Designing a minibinder against a cyanobacterial 4'-phosphopantetheinyl transferase domain

A stretch of beta strands edged by loops poses an awkward chemical problem. Greasy side chains lie beside hydroxyls, backbone groups and charges, and a binder must cover the former without stranding the latter away from water. The target here was such a surface, on a 4'-phosphopantetheinyl transferase domain-containing protein from Cyanobacteriota, and the binder was a helical protein of 66 residues. All structures and binding outcomes below were computed by a predictive model, not measured.

Target sequence: MTDKSWKFYNPTSDRTLTLVEVDSLPAIDEERYFTLAERNSFERGERRLQHLGGRLAAKQSILSYMPELSHQDVEIRRLPCGAPAVAFSPRGQITAADVGFGEWLLSISHTSRYAAAWAIGKHN

Starting binder sequence: MSLEERIRRFYREFIESLPGFEADEDEFEAFLSSIASIEDKQEPRRRFLGFLLRKLEEYEREMARQ

Structure prediction before any mutation:
Amino acid sequence: MTDKSWKFYNPTSDRTLTLVEVDSLPAIDEERYFTLAERNSFERGERRLQHLGGRLAAKQSILSYMPELSHQDVEIRRLPCGAPAVAFSPRGQITAADVGFGEWLLSISHTSRYAAAWAIGKHN
Amino acid sequence: MSLEERIRRFYREFIESLPGFEADEDEFEAFLSSIASIEDKQEPRRRFLGFLLRKLEEYEREMARQ
């Protein structure tokens, strides 16, 4: 069942930077908030929740630009170099094009208590 | 807007969002100096997020003491 207890914050007014509380994540409904590809890529071990939190923070930051989209429309991937990147569903691609974003810069960091992401949409 | 200008703006908004936060301006300027020579576009942003997270955790420990 959906768990609404997970928590995030946007410390800046434009909401491009998101903080997620890692200890709010253990009961998160992963099927609701992550794509199948993301769930298949999740790491195991002590840092699993931090990594889920990083992706979730990244999705929140990107959704702040396009609030009509859902978490399923925004997929966080890793480039071959290890850096995070965003991929959109077909609906997300159309929406991003409509608002004029062609590229995204995405950064993620975490501690044991928080995960953070910063997403910058770049116009064409 | 340059990355440095964005970081300064976000840092200011961050400290304004924390009641009673005691900003250390020398520490912040040292942080900015530490990333100035990094050529990668993503690494300075990642380090800034780490810096903010450390400040947030320090702030929360201080608030819990009171």

In the starting model, helix 3 of the binder lay across the strands. Its L49 rested on target L17, S107 to S109 and A116 to W118, its L53 sat further along, and its E57 and E60 met the target loop around T111 and R113. From helix 1, R6, I7 and F10 approached target W118. This design was the first lead. Throughout, target residues are labelled as such, and all others belong to the binder.

Introducing L3Q+L53I left predicted affinity about the same. L3 had only grazed target W118, and the glutamine made no lasting contact. Isoleucine at 53 kept leucine's partners, target H110, T111, Y114 and A116, as suits an isomer of equal bulk, while R45 gained a hydrogen bond to target S107. The current lead was kept.

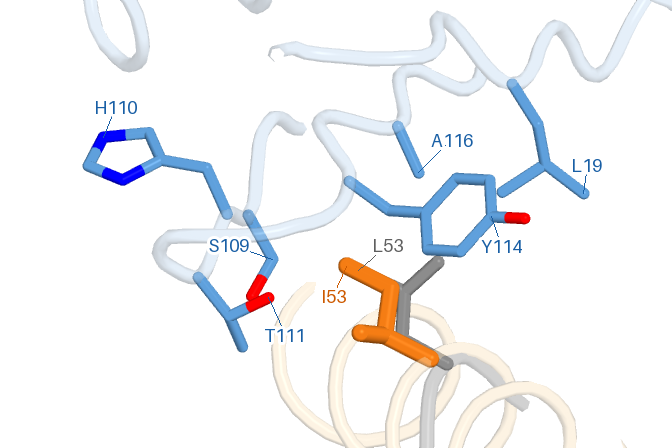
L53I beside target H110, T111, Y114 and A116, with the old side chain gray, the new one orange and target residues blue. Dashes in these pictures mark polar contacts in a single prediction; the description keeps to bonds found in a majority of the models.

With Q42M+L53W, the binder was predicted to bind worse. Methionine traded Q42's hydrogen bond to the backbone of target L106 for packing on target L105 to S107. Tryptophan reached further than leucine, adding target L19 and A115 and a hydrogen bond to target S109. Helix 1 found some new partners, but R6 and I7 lost target W118. The larger ring may have won its contacts by unsettling others, though the lost backbone bond could also have mattered.

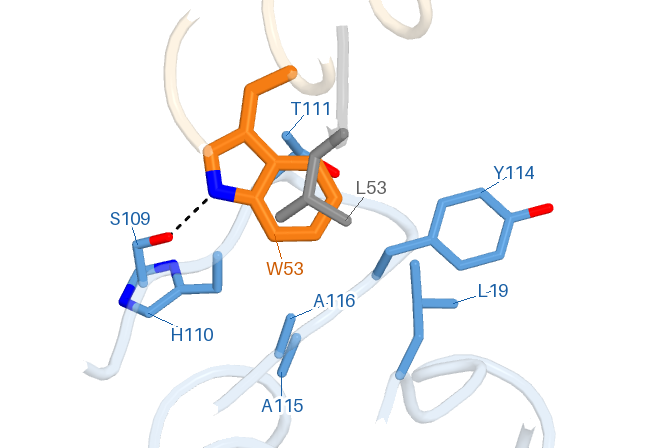
L53W with target L19, S109, H110, T111, Y114 and A116.

The variant L49E+E60Y had far lower predicted affinity than the current lead, and the model could not place it reliably. L49E put a carboxylate into the middle of a largely nonpolar patch, where shedding its water would be costly. E60Y removed the charge that had paired with target R113. Either could have done harm.

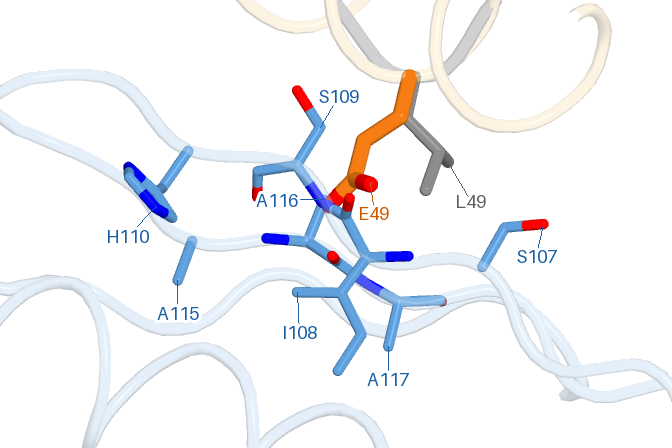
L49E, overlaid on the lead's pose, near target S107, I108, S109 and A116.

With R46Y+E57Q installed, the binder was expected to be far inferior, again without a trustworthy pose. R46 had only brushed target S107 to S109, where a rigid ring might not fit. E57 had hydrogen-bonded to target T111 and lain against target R113. Glutamine keeps that length but drops the negative charge, which may matter beside an arginine.

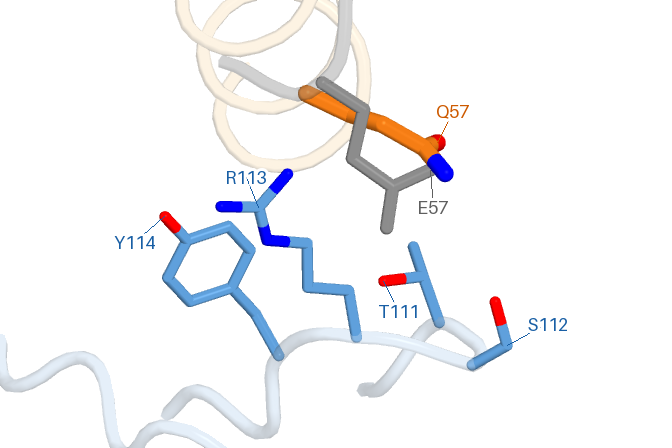
E57Q with target T111, S112, R113 and Y114.

Introducing L53N+E57D decreased predicted affinity and left the binding geometry uncertain. Asparagine placed a polar amide where leucine had covered target Y114 and A116. Aspartate preserved the charge at 57 but was one methylene shorter, perhaps too short to reach target T111.

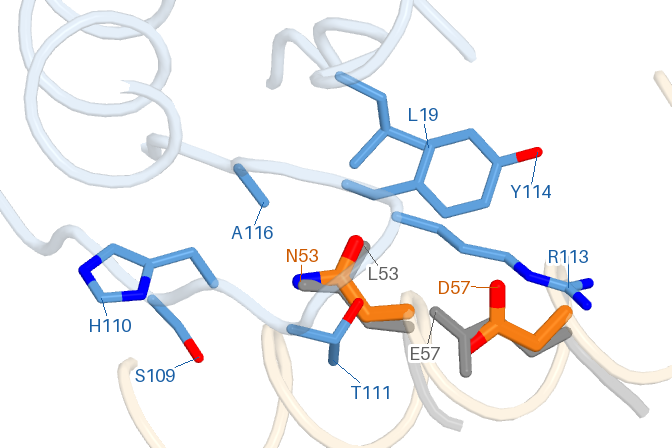
L53N+E57D among target H110, T111, R113, Y114 and A116.

Given E13T+E60I, the binder was predicted to bind far worse, and no dependable complex emerged. E13 had rested on target T12 and hydrogen-bonded to the backbone of target S13, while E60 had bonded to both target R113 and Y114. Both replacements are shorter and beta-branched, so they probably lacked the reach for these loops, and they are also less comfortable in a helix.

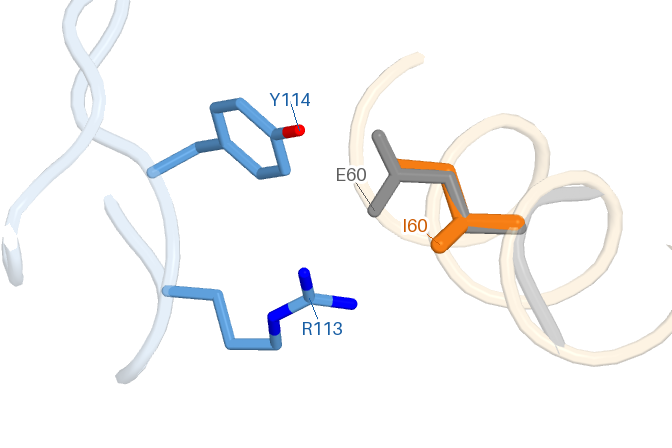
E60I, overlaid on the lead's pose, beside target R113 and Y114.

For E13L+L52R, computed affinity was far lower, with no convincing pose. Leucine's side chain could not replace the hydrogen bond from E13. L52 had only skimmed target L17, but arginine would bring a long, charged group to that greasy spot and might also disturb the binder's own packing.

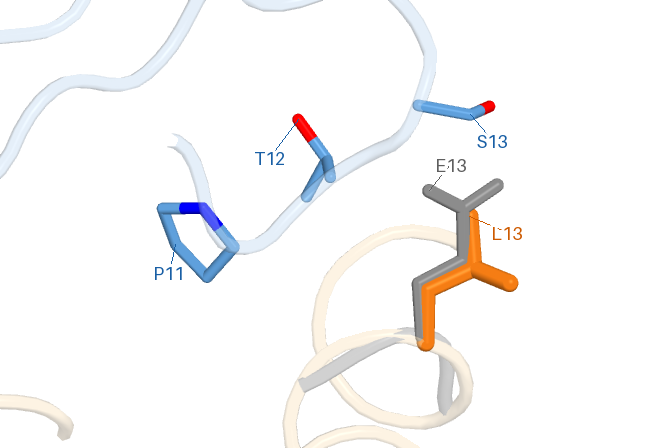
E13L, overlaid on the lead's pose, near target P11, T12 and S13.

Carrying F10I+L53W, the binder was a far poorer partner in the prediction and could not be docked with confidence. F10 had spread its ring across target T12, D14, L17 and W118, a span that isoleucine would struggle to cover. Tryptophan at 53 had now featured in two setbacks, which cast suspicion on its bulk without isolating it.

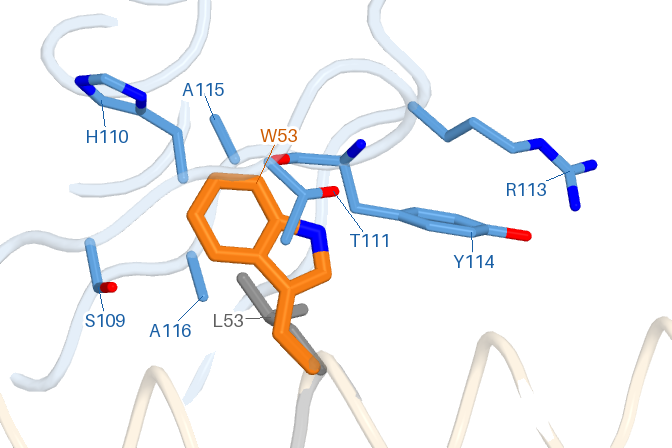
L53W, overlaid on the lead's pose, among target S109, H110, T111, Y114 and A116.

Introducing F10Y+F48M left modelled affinity essentially unchanged. Tyrosine kept target T12, D14 and W118, lost target L17, and added hydrogen bonds to target D14 and T16. Methionine lay on target W118 as F48 had. Position 10 seemed to accept a polar ring, although new hydrogen bonds need not pay when they merely replace bonds to water. The current lead stayed.

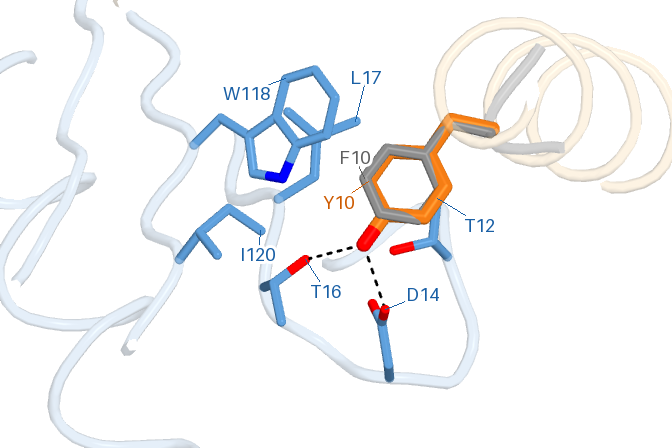
F10Y with target T12, D14, T16, L17 and W118.

When R45Y+L53I was made, the binder was predicted to bind worse. Tyrosine kept R45's contact with target W118 and added target I120, while I53 again matched leucine's contacts. The contacts did not explain the drop, though the earlier tolerance of L53I pointed tentatively to the stiff ring at 45.

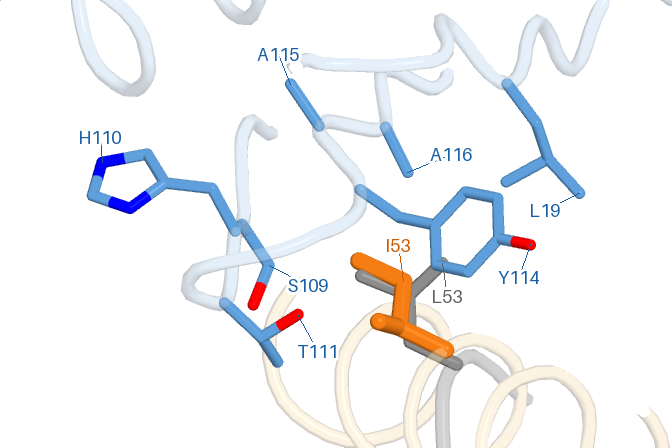
L53I with target H110, T111, Y114 and A116.

The variant I7M+E60Y ranked lower in predicted affinity. Methionine preserved I7's contact with target W118, and Q42 picked up a hydrogen bond to target S107. Tyrosine at 60 still lay against target Y114, but the hydrogen bond to it and the salt bridge with target R113 were gone. Packing alone seemed a poor exchange for the carboxylate.

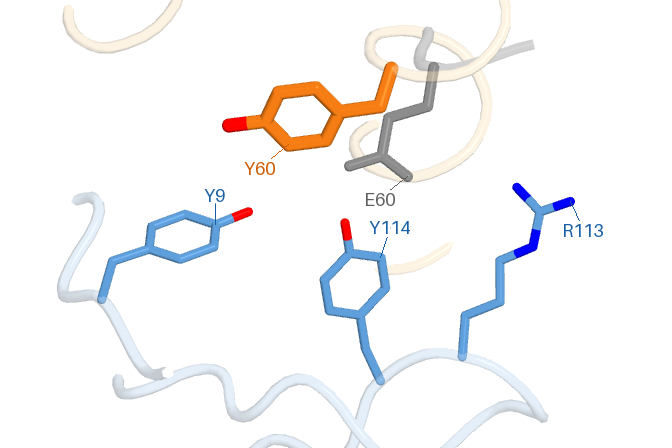
E60Y with target Y9, R113 and Y114.

With Q42E+L49V in place, the binder was expected to be inferior. Glutamate lost the hydrogen bond to the backbone of target L106, plausibly because it cannot donate one as glutamine can. Valine held target S109, A116 and W118 but fell short of target L17, S107, I108 and A117. Small gains by R45 and L53 did not compensate, suggesting that position 49 needed size as well as greasiness.

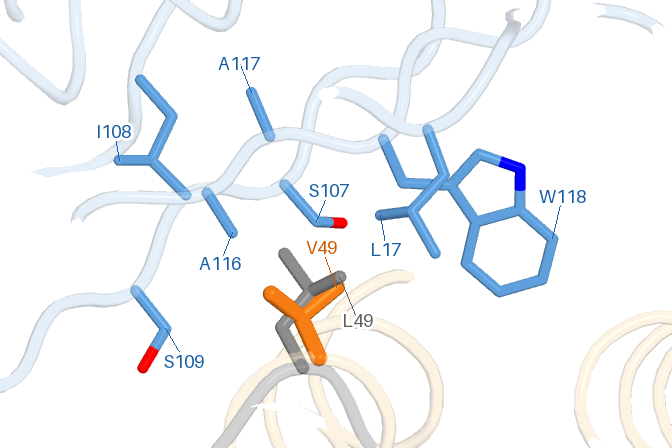
L49V with target L17, S107 to S109 and A116 to W118.

Introducing F10H+L53I greatly increased predicted affinity. Histidine packed on target T12 and W118, giving up phenylalanine's packing on target D14 and L17, and I53 kept its usual partners. Elsewhere, F14 settled on target P11 and L52 on target L17, while E57 lost its packing on target T111. A smaller, polar ring may have let the binder seat better beside this loop. L53I had brought no gain in earlier pairings, which hinted at histidine, but neither was tested alone. This variant became the current lead.

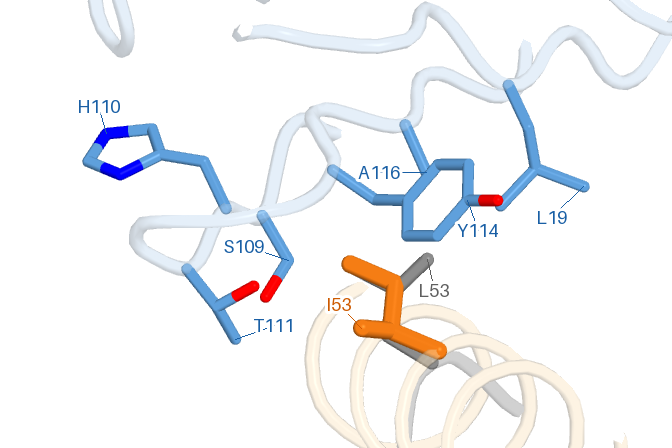
L53I among target L19, S109, H110, T111, Y114 and A116.

If Q42E+L49E was added to this new lead, binding was predicted to be far worse, with no reliable pose. The pair removed the amide that had bonded to the backbone of target L106 and again put a charge in place of the central leucine. Both variants with L49E had fared very badly, consistent with a heavy price for burying a carboxylate.

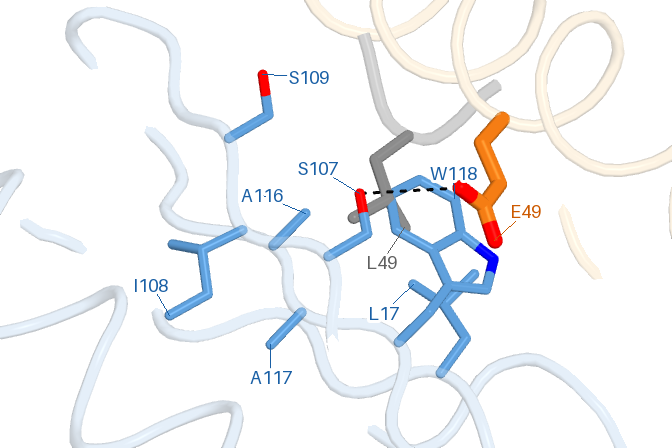
L49E with target L17, S107 to S109 and A116 to W118.

For F48G+E57Q, predicted affinity was far below that of the current lead. Glycine, which also destabilizes helices, left little contact with target W118, and L3 and I7 lost that residue too, as L52 did target L17. Q57 no longer hydrogen-bonded to target T111 or packed on target R113 and Y114. New bonds from R6 to target D14 and from H10 to target W118 did not make up for disruption in both regions.

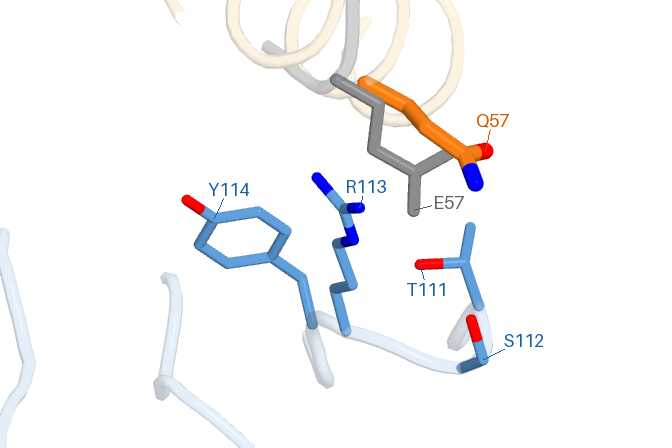
E57Q near target T111, S112, R113 and Y114.

With R45M+E62Q installed, the binder was predicted to be superior. R45 had packed on target L105 and W118, and methionine kept both while adding target S107 and I120. K41 also reached target L105, the backbone of Q42 bonded to target S107, and I53 met target S109. Position 62 made no persistent contact before or after. A flexible, uncharged chain plausibly suited this greasy patch better than arginine or tyrosine, although an indirect effect of E62Q could not be excluded. Both substitutions entered the current lead.

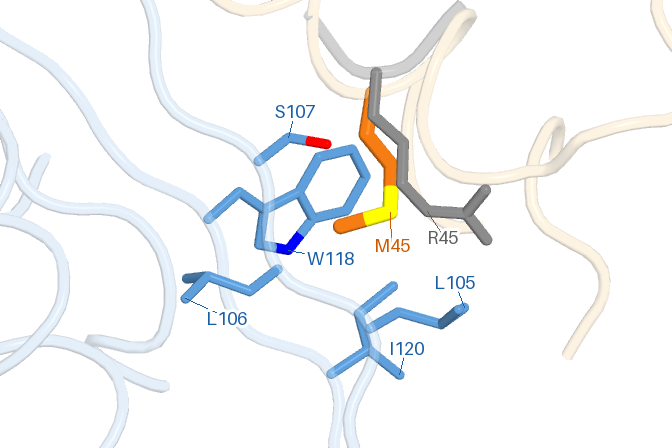
R45M with target L105, S107, W118 and I120.

Introducing E13S+E57A decreased predicted affinity. Serine still touched target T12 but lost the hydrogen bonds to target S13, and alanine lost hold of target T111, R113 and Y114. H10 swapped the hydrogen bond it had by then formed with target D14 for one to target T12, and touched target L17. Shortening the glutamates probably loosened the binder's grip on the flanking loops.

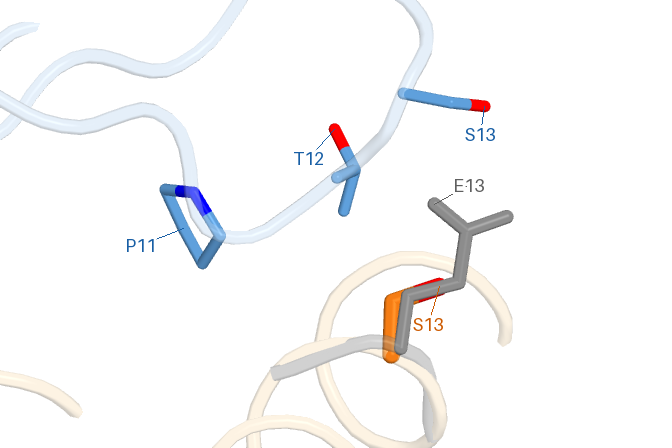
E13S beside target P11, T12 and S13.

The best design overall therefore carried F10H+R45M+L53I+E62Q. It was predicted to bind far better than the start, with a confidently modelled interface.

Final binder sequence: MSLEERIRRHYREFIESLPGFEADEDEFEAFLSSIASIEDKQEPMRRFLGFLIRKLEEYERQMARQ

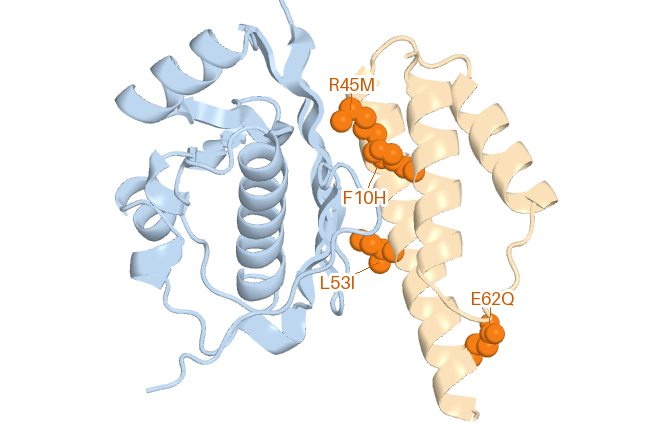
The final complex, with the target pale blue, the binder pale orange and side chains that differ from the start as orange spheres.

Because substitutions came in pairs, each preference is an inference, but the predictions favor a snug nonpolar center with polar anchors around it. On the strands, that means leucine at 49, leucine or isoleucine at 53, flexible methionine at 45, and phenylalanine or methionine at 48 to cover target W118 alongside I7. At position 10 they favor a ring, with histidine in the best design. At the edges they favor glutamine at 42 for the backbone of target L106, and full-length glutamates at 13, 57 and 60 for target S13, T111, R113 and Y114. They argue against charge at 49 or 52, shrinking 48 or 49, tryptophan or asparagine at 53, tyrosine at 45, and shortening or neutralizing those glutamates.